Biochemist: What surface does this minibinder cover on its target, a phage tail protein from an Acholeplasmataceae bacterium?

The target sequence: MLLWQVKISGAYTDMKTPSTYKIDWEDLDNNSYRSITSGNLIDTVVSKSWTKLQFNYNCLTESELQTILPILANNPLYVKAKNPIFGTEYVEMEMRCSKKSAEMLETGDYTLSFNLVQKKKVSGQ

The 67-residue starting binder: GITFRLEFEDDEDAEDEDDETFTYTLELDDDGETTTLEVEAKSEEGRRAAEALFLLFARAIKRALAQ

The two are predicted to dock like this:
């Protein structure tokens, strides 16, 4: 496995390595504020460390785009990707594609950008 | 030049994504003059169809540019 895999028909398939790959861990909070009296931050985090993956491909052939794009339409996606929150182990995440953009360039090649957001916490996360 | 783009976005914070409706935007840019088509997809099959439409138009544009 290079960077990421997707489960297709019950088996994990290696995906083309993206041009850029970014991981965000986002907390879900409710009405955080700074106290006037104490000056302390009153931080009301509801849920922590949801994984969001951002992928960018700068140059795909039409065939490569035709392979990747239909996979992103599936919901859920079962993904194994490099995620330091799990150390060095590749742990399956249940995700969905929340954003995608594909562009045909003047050359006839394509760009593709998309986000995958984690739908459910992994056991022990 | 000419570029042609497909775009989709929904609420990343929602646990319940809206499986009933997704909006795709197809945008043709011809030297700064843009033409936009919005396509609503209400099922997984509809989403695949919207993406197939993007590729269909992209191929037509490529053929027109090759003349």

Structural biologist: It covers an exposed strand edge and the helix beside it. The binder's first strand pairs with the target backbone from Ser98 to Met104, an acidic loop reaches toward target Arg96, and the binder's helix lies across target Tyr110 and the helical stretch from Glu62 to Ala73. Every structure and every effect on binding here is a computed judgment of a predicted interface, not a measurement.

Biochemist: What comes of changing the binder with p.Asp11Glu, p.Arg59Phe and p.Lys62Gln?

Structural biologist: Predicted binding is reduced. Originally, binder Arg59 and Lys62 form salt bridges with target Glu62, Lys62 also hydrogen-bonds to target Gly108 and Tyr110, and the Asp11 backbone bonds to target Arg96. The variant cannot be placed reliably, possibly because Glu62 loses its positive partners.

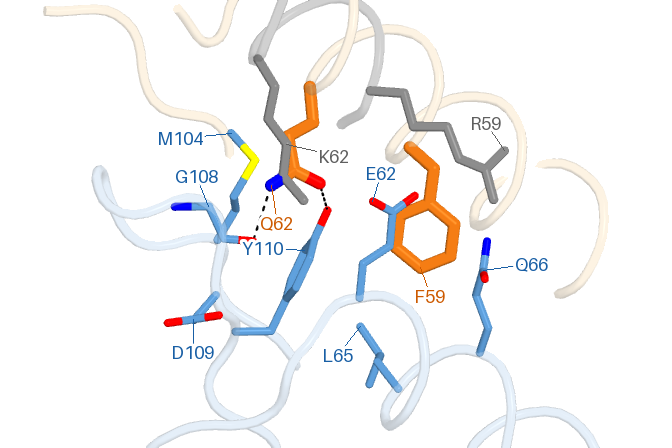
Changes p.Lys62Gln and p.Arg59Phe, with old side chains gray, new ones orange, and target residues, including Glu62, Gly108 and Tyr110, blue. Only one of the repeated predictions is pictured each time, with dashes for its possible hydrogen bonds; a bond that most other predictions lack is treated as absent in the text.

Biochemist: How about p.Leu6Phe in the first strand and p.Glu51Arg in the helix?

Structural biologist: The pair underperforms the starting design in silico. Binder Leu6 pairs through its backbone with target Ala102, while Glu51 rests against target Leu69 and bridges to Lys100. No dependable pose emerges, but arginine facing a lysine suggests charge repulsion.

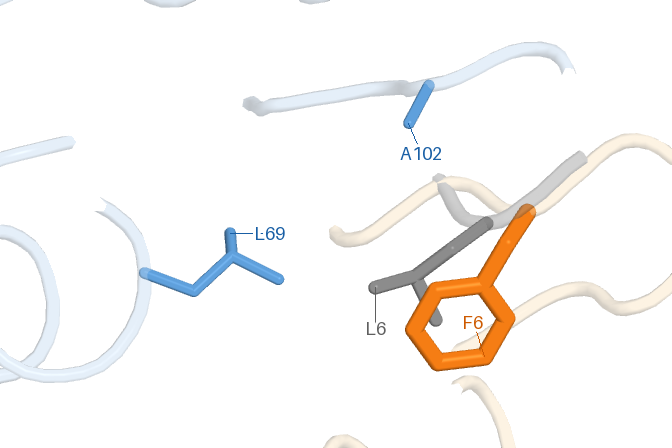
Change p.Leu6Phe beside target Leu69 and Ala102.

Biochemist: And p.Phe8Met, p.Glu17Leu and p.Phe54Arg?

Structural biologist: That step is computed to be unfavorable. Binder Phe8 lies along target Ser98 to Lys100, Glu17 bridges to target Arg96, and Phe54 covers target Ala102 and Tyr110. The new contacts are uncertain; losing a salt bridge or putting charge on a nonpolar patch could each be costly.

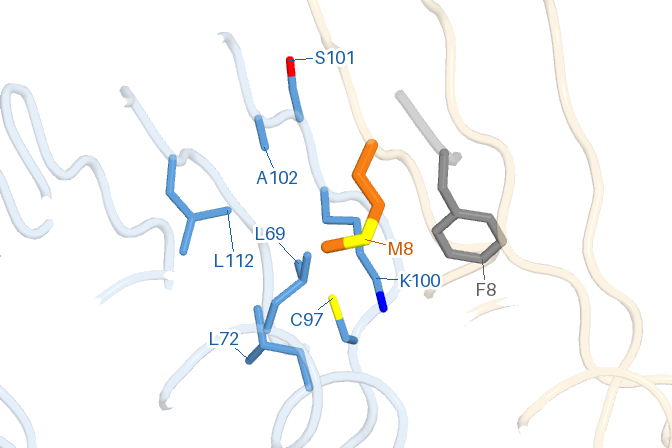
Change p.Phe8Met, laid onto the earlier design's pose, near target Cys97 and Lys100.

Biochemist: What do p.Leu55Arg and p.Arg59Met do in the helix?

Structural biologist: Their predicted effect is negative, so the starting design stays. Binder Leu55 sits against target Gln66, and Arg59 pairs with target Glu62. The variant has no trustworthy placement, which suggests that an arginine one turn earlier cannot stand in for Arg59.

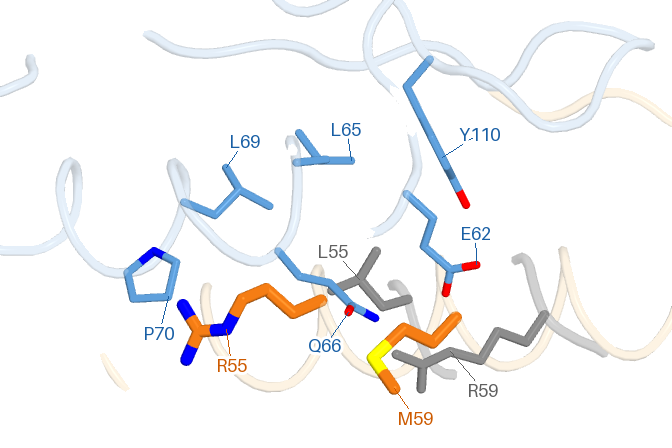
Changes p.Leu55Arg and p.Arg59Met facing target Glu62, Gln66 and Tyr110.

Biochemist: What about p.Phe22Tyr in the second strand with p.Glu51Asp?

Structural biologist: Predicted binding is greatly improved, and this becomes the working design. Binder Asp51 keeps the contact with target Leu69 and the bridge to Lys100 on a shorter side chain. Tyr22 grazes target Asn75 and Arg96, where phenylalanine has no steady contact. Binder Asp16 gains contacts with target Asn75, Arg96 and Lys119, although Glu12 no longer rests on target Lys52. A less flexible acid and a better seated loop may both help, but neither change is isolated.

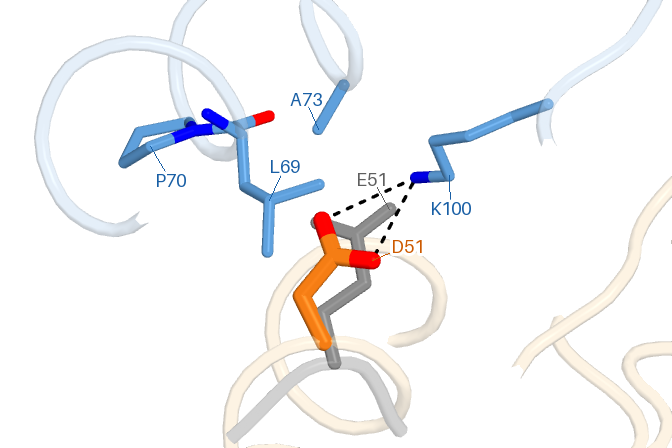
Change p.Glu51Asp beside target Leu69 and Lys100.

Biochemist: From there, how do p.Thr3Asn, p.Asp16Tyr and p.Leu55Trp fare?

Structural biologist: They are strongly disfavored by the calculation. Binder Tyr16 loses the aspartate's hydrogen bond to target Asn75 and bridge to Lys119, and Asn3 only brushes target Glu103, which threonine lies against. Trp55 spreads beyond target Gln66 onto Glu62, Leu65, Leu69 and Tyr110, but binder Asp51, Ala58 and Arg59 lose packing. The large ring may crowd out its neighbors.

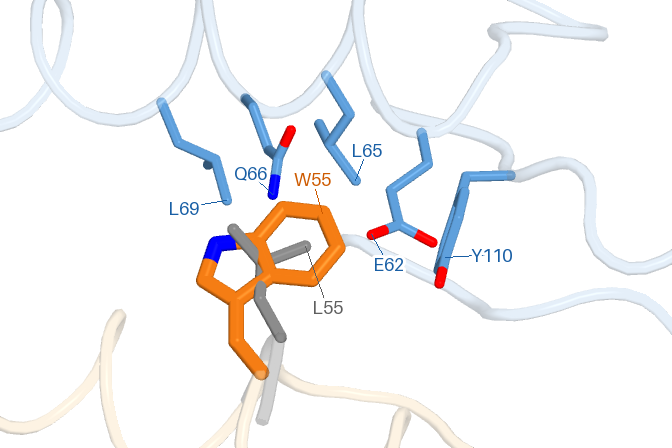
Change p.Leu55Trp among target Glu62, Leu65, Gln66, Leu69 and Tyr110.

Biochemist: And p.Asp10Glu, p.Glu20Leu and p.Glu44Pro?

Structural biologist: This step outperforms the working design in silico, and all three changes carry forward. Binder Glu10 keeps the bridge to target Arg96 and the backbone pairing with Ser98, and now also nestles against both, plausibly through its extra length. Position 20 still has no steady contact, and Pro44 merely skims target Ala73. In the loop, Glu17 gains bridges to target Arg96 and Lys119, while binder Asp11 and Glu12 give up polar contacts.

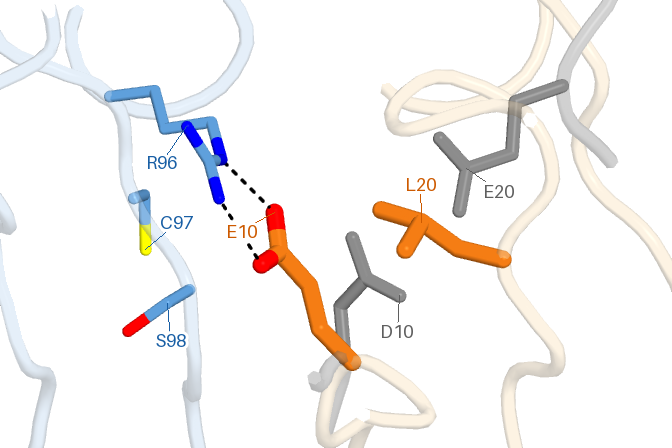
Changes p.Asp10Glu and p.Glu20Leu near target Arg96, Cys97 and Ser98.

Biochemist: What follows from p.Glu9Asp, p.Arg47Phe and p.Arg48Leu?

Structural biologist: Predicted binding is sharply reduced. Binder Glu9 lies against target Lys99, Arg47 hydrogen-bonds to the backbone of target Ala73, and Arg48 to target Asn74. Phenylalanine and leucine side chains cannot donate those bonds, which may be why the variant finds no convincing position.

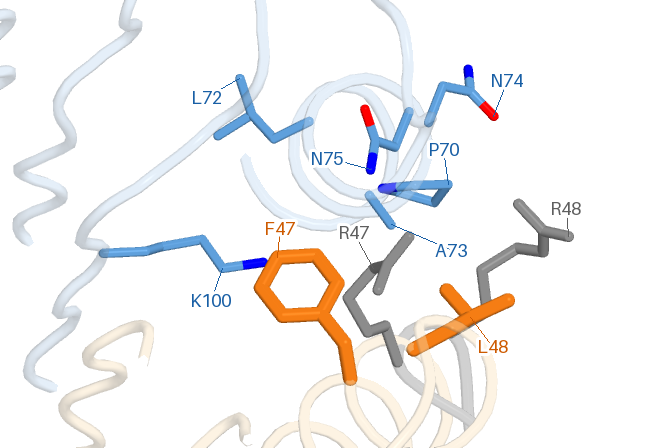
Changes p.Arg47Phe and p.Arg48Leu near target Pro70, Ala73 and Asn74.

Biochemist: How about p.Arg5Tyr, p.Glu7Gln and p.Ala58Asp?

Structural biologist: The predicted effect is strongly negative. Binder Arg5 bridges to target Glu103, Glu7 touches target Ser101, and Ala58 fits against target Met104 and Tyr110. The new arrangement is unresolved, but burying aspartate in that nonpolar spot is probably expensive, on top of losing arginine's charge.

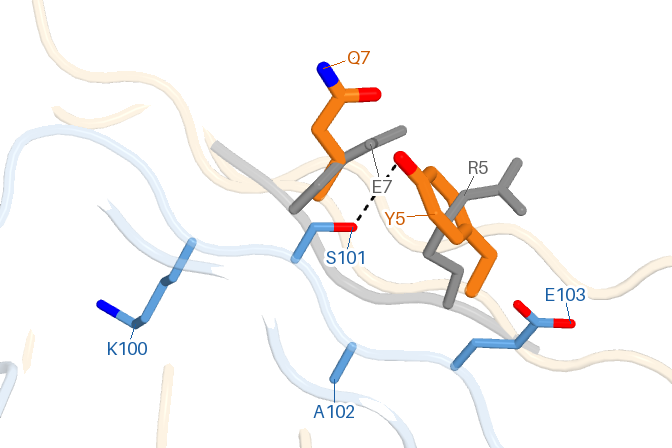
Changes p.Arg5Tyr and p.Glu7Gln along target Ser101 and Glu103.

Biochemist: And p.Glu7Ser, p.Asp51Trp and p.Phe54Ala?

Structural biologist: They are computed to be highly unfavorable. The binder loses its acid opposite target Lys100, the ring covering target Ala102, Glu103 and Tyr110, and some reach toward target Ser101. With no reliable complex to inspect, I can only infer that this disrupts how the helix seats.

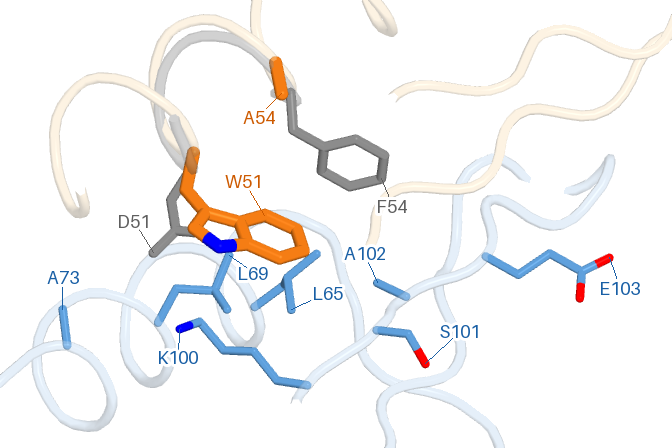
Changes p.Asp51Trp and p.Phe54Ala opposite target Leu69, Lys100 and Ala102.

Biochemist: What does p.Leu6Met do with p.Asp19Glu in the loop?

Structural biologist: The pair underperforms by a wide margin in silico. Binder Met6 keeps the backbone bond to target Ala102 and adds contact with Lys100, while neither residue at 19 steadily touches the target. Elsewhere, binder Arg5 loses its bridge to target Glu103, Glu17 its packing against target Arg96, and Asp18 its bond to target Asn75. The changed residues' own contacts don't explain the drop.

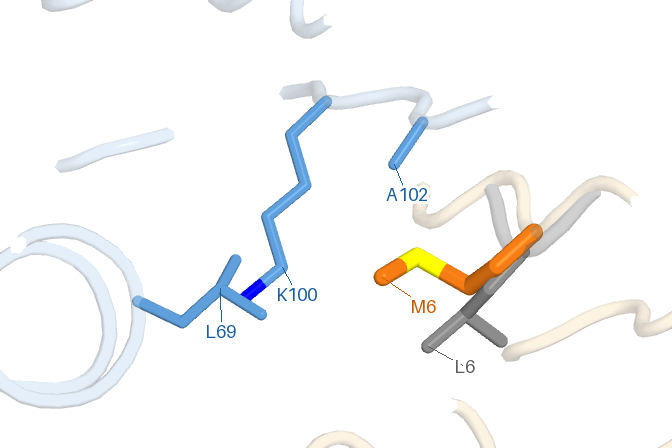
Change p.Leu6Met beside target Leu69, Lys100 and Ala102.

Biochemist: And p.Leu6Met with p.Phe8Gln and p.Leu26Met?

Structural biologist: That combination is favored by the calculation and becomes the working design. Binder Met6 again touches target Lys100. Gln8 gives up phenylalanine's spread over target Cys97 to Lys99, keeps the backbone pairing, and adds a hydrogen bond to Lys100. Binder Tyr24 now bonds to that lysine too, and Leu20 meets target Arg96, while position 26 stays off the interface. A more complete polar setting for Lys100 may outweigh losses elsewhere, including binder Arg5's salt bridge. Since Met6 appears with opposite outcomes, its company evidently matters.

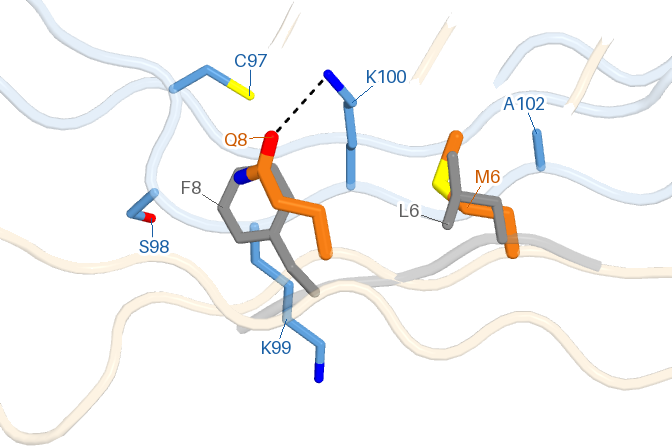
Changes p.Phe8Gln and p.Leu6Met along target Cys97 to Lys100 and Ala102.

Biochemist: What about p.Phe4Leu, p.Arg5Ile and p.Glu17Ser?

Structural biologist: Predicted binding is much reduced. Binder Leu4 keeps the backbone bond to target Met104 but lacks the ring's packing, and Ile5 still touches target Glu103. Ser17 only brushes target Asn75, leaving Arg96 and Lys119. The binder's hold seems to loosen at both ends of the target strand.

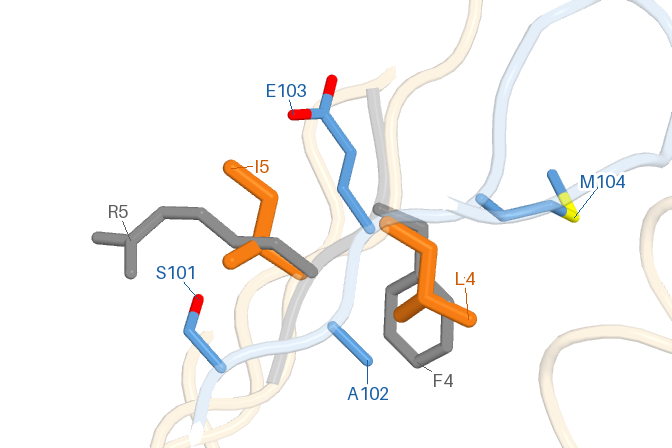
Changes p.Phe4Leu and p.Arg5Ile beside target Glu103 and Met104.

Biochemist: How do p.Thr3Leu, p.Glu17Pro and p.Arg59Lys compare?

Structural biologist: They underperform in silico. Binder Leu3 makes fuller contact with target Glu103, Lys59 preserves the bridge to target Glu62, and Glu7 gains one to target Lys99. Pro17, however, loses touch with target Arg96 and Lys119, which looks like the likeliest cost.

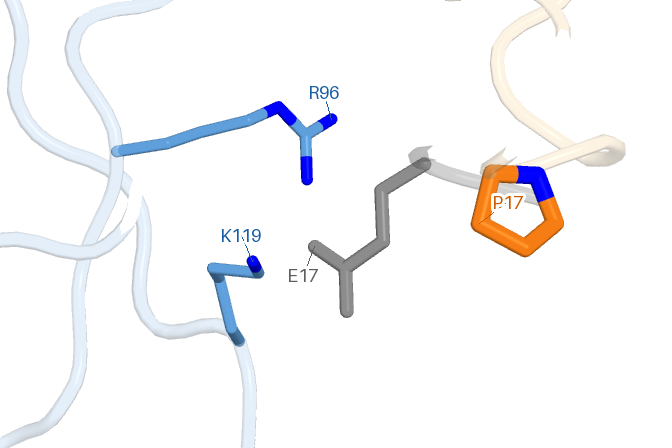
Change p.Glu17Pro near target Arg96 and Lys119.

Biochemist: And p.Val39Ile in the third strand with p.Glu45Ala in the helix?

Structural biologist: Predicted binding is essentially unchanged, and the working design stays. Neither position steadily contacts the target before or after, which fits a neutral result.

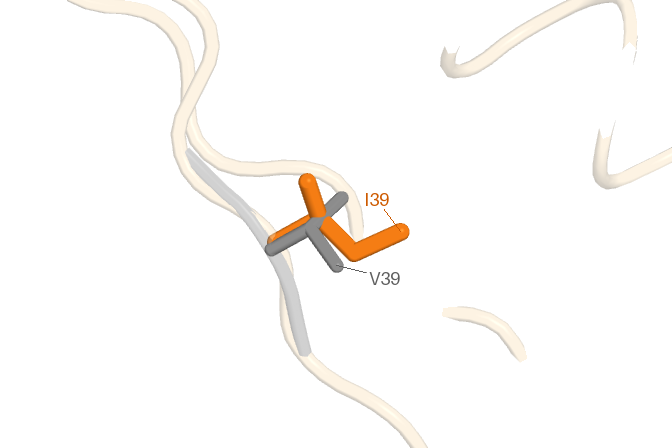
Change p.Val39Ile, with no target residue close enough to draw.

Biochemist: What comes of p.Met6Phe, p.Gln8Phe and p.Arg47Lys?

Structural biologist: The calculation strongly disfavors them. Both phenylalanines maintain backbone pairing and touch target Lys100, and binder Lys47 keeps the bond to target Ala73. But Lys100 loses its hydrogen bonds with the Gln8 side chain and Tyr24 of the binder, and Leu20 leaves target Arg96. Nonpolar contact apparently cannot replace that polar arrangement.

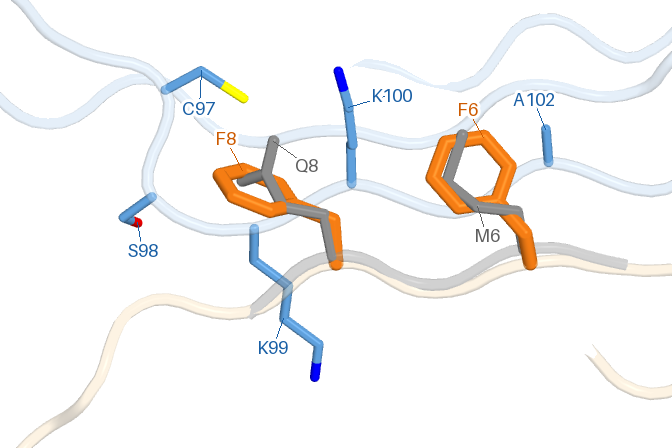
Changes p.Gln8Phe and p.Met6Phe near target Cys97, Lys100 and Ala102.

Biochemist: How about p.Met6Leu, p.Arg48Thr and p.Ala58Leu?

Structural biologist: Their predicted effect is markedly negative. In the working design, Met6 touches target Lys100, Arg48 lies on target Pro70 and bonds to Asn74, and Ala58 meets target Tyr110. The variant's placement is uncertain; threonine may be too short at 48, and leucine too bulky at 58.

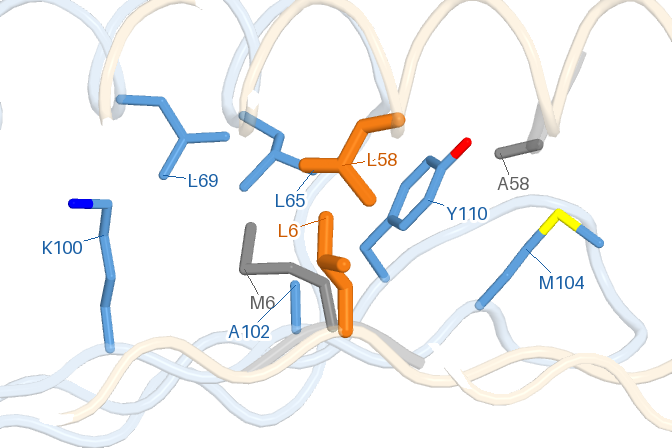
Changes p.Met6Leu and p.Ala58Leu near target Lys100, Met104 and Tyr110.

Biochemist: And p.Glu9Leu, p.Glu17Thr and p.Leu55Phe?

Structural biologist: This step is computed to be very unfavorable. Binder Leu9 and Thr17 disengage, losing the bridges to target Lys99 and Arg96 respectively. Phe55 adds target Glu62, Leu65 and Leu69 to leucine's contacts with Gln66 and Tyr110, but the wider coverage does not seem to repay the lost charge pairing.

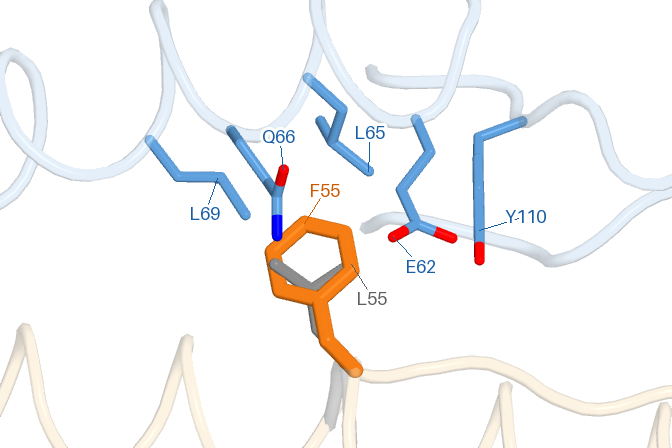
Change p.Leu55Phe among target Glu62, Leu65, Gln66, Leu69 and Tyr110.

Biochemist: What do p.Glu10Gln, p.Arg48Leu and p.Ala58Ile do?

Structural biologist: Predicted binding is greatly reduced. Binder Gln10 lacks the charge to bridge to target Arg96, Leu48 cannot replace arginine's bond to target Asn74, and Ile58 puts a branched side chain where alanine meets target Tyr110. Any of these could contribute, and there is no credible pose to distinguish them.

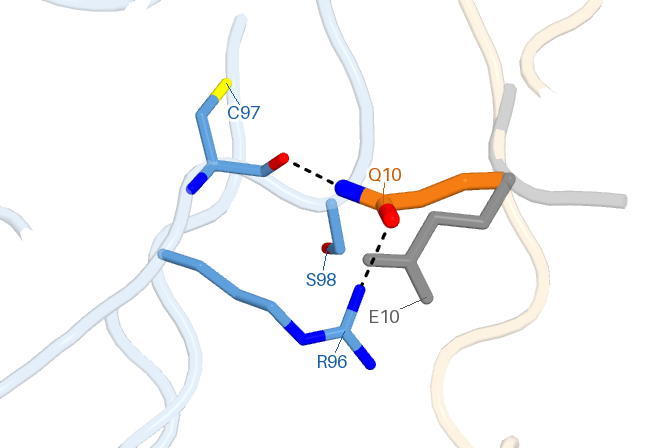
Change p.Glu10Gln beside target Arg96, Cys97 and Ser98.

Biochemist: Which design comes out best overall?

Structural biologist: The one carrying p.Leu6Met, p.Phe8Gln, p.Asp10Glu, p.Glu20Leu, p.Phe22Tyr, p.Leu26Met, p.Glu44Pro and p.Glu51Asp. It far outperforms the start in silico, and its interface is predicted with confidence.

Its sequence: GITFRMEQEEDEDAEDEDDLTYTYTMELDDDGETTTLEVEAKSPEGRRAADALFLLFARAIKRALAQ

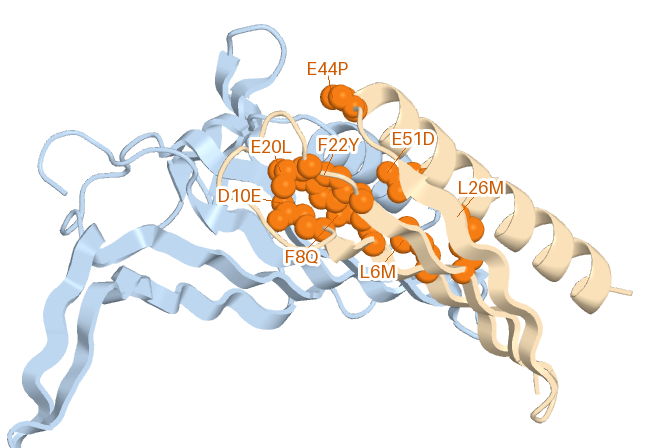
The whole final complex, with the target pale blue, the binder pale orange, and side chains that differ from the start as orange spheres.

Biochemist: So what does this target want from a binder?

Structural biologist: The predictions favor a strand whose positions 4, 6, 8 and 10 pair with the backbone of target Met104, Ala102, Lys100 and Ser98, with an aromatic ring at 4 covering Met104. They favor acids opposite the target's basic residues: binder Glu9 for Lys99, Glu10 and Glu17 for Arg96, and Asp51 for Lys100. That lysine also suits the hydrogen-bonding binder residues Gln8 and Tyr24, with flexible Met6 alongside.

On the binder helix, they favor long hydrogen-bond donors at 47 and 48 for target Ala73 and Asn74, and positive charges at 59 and 62 for target Glu62. Between these, binder Phe54, Leu55, a small Ala58 and Ile61 form a nonpolar face over target Tyr110 and Met104.

They disfavor removing those acids or donors, enlarging binder positions 55 or 58, and putting charge on the nonpolar face. Because the changes come in groups, each preference is an inference, but preserving charge pairs and hydrogen bonds generally fares better in the predictions than trading them for more hydrophobic contact.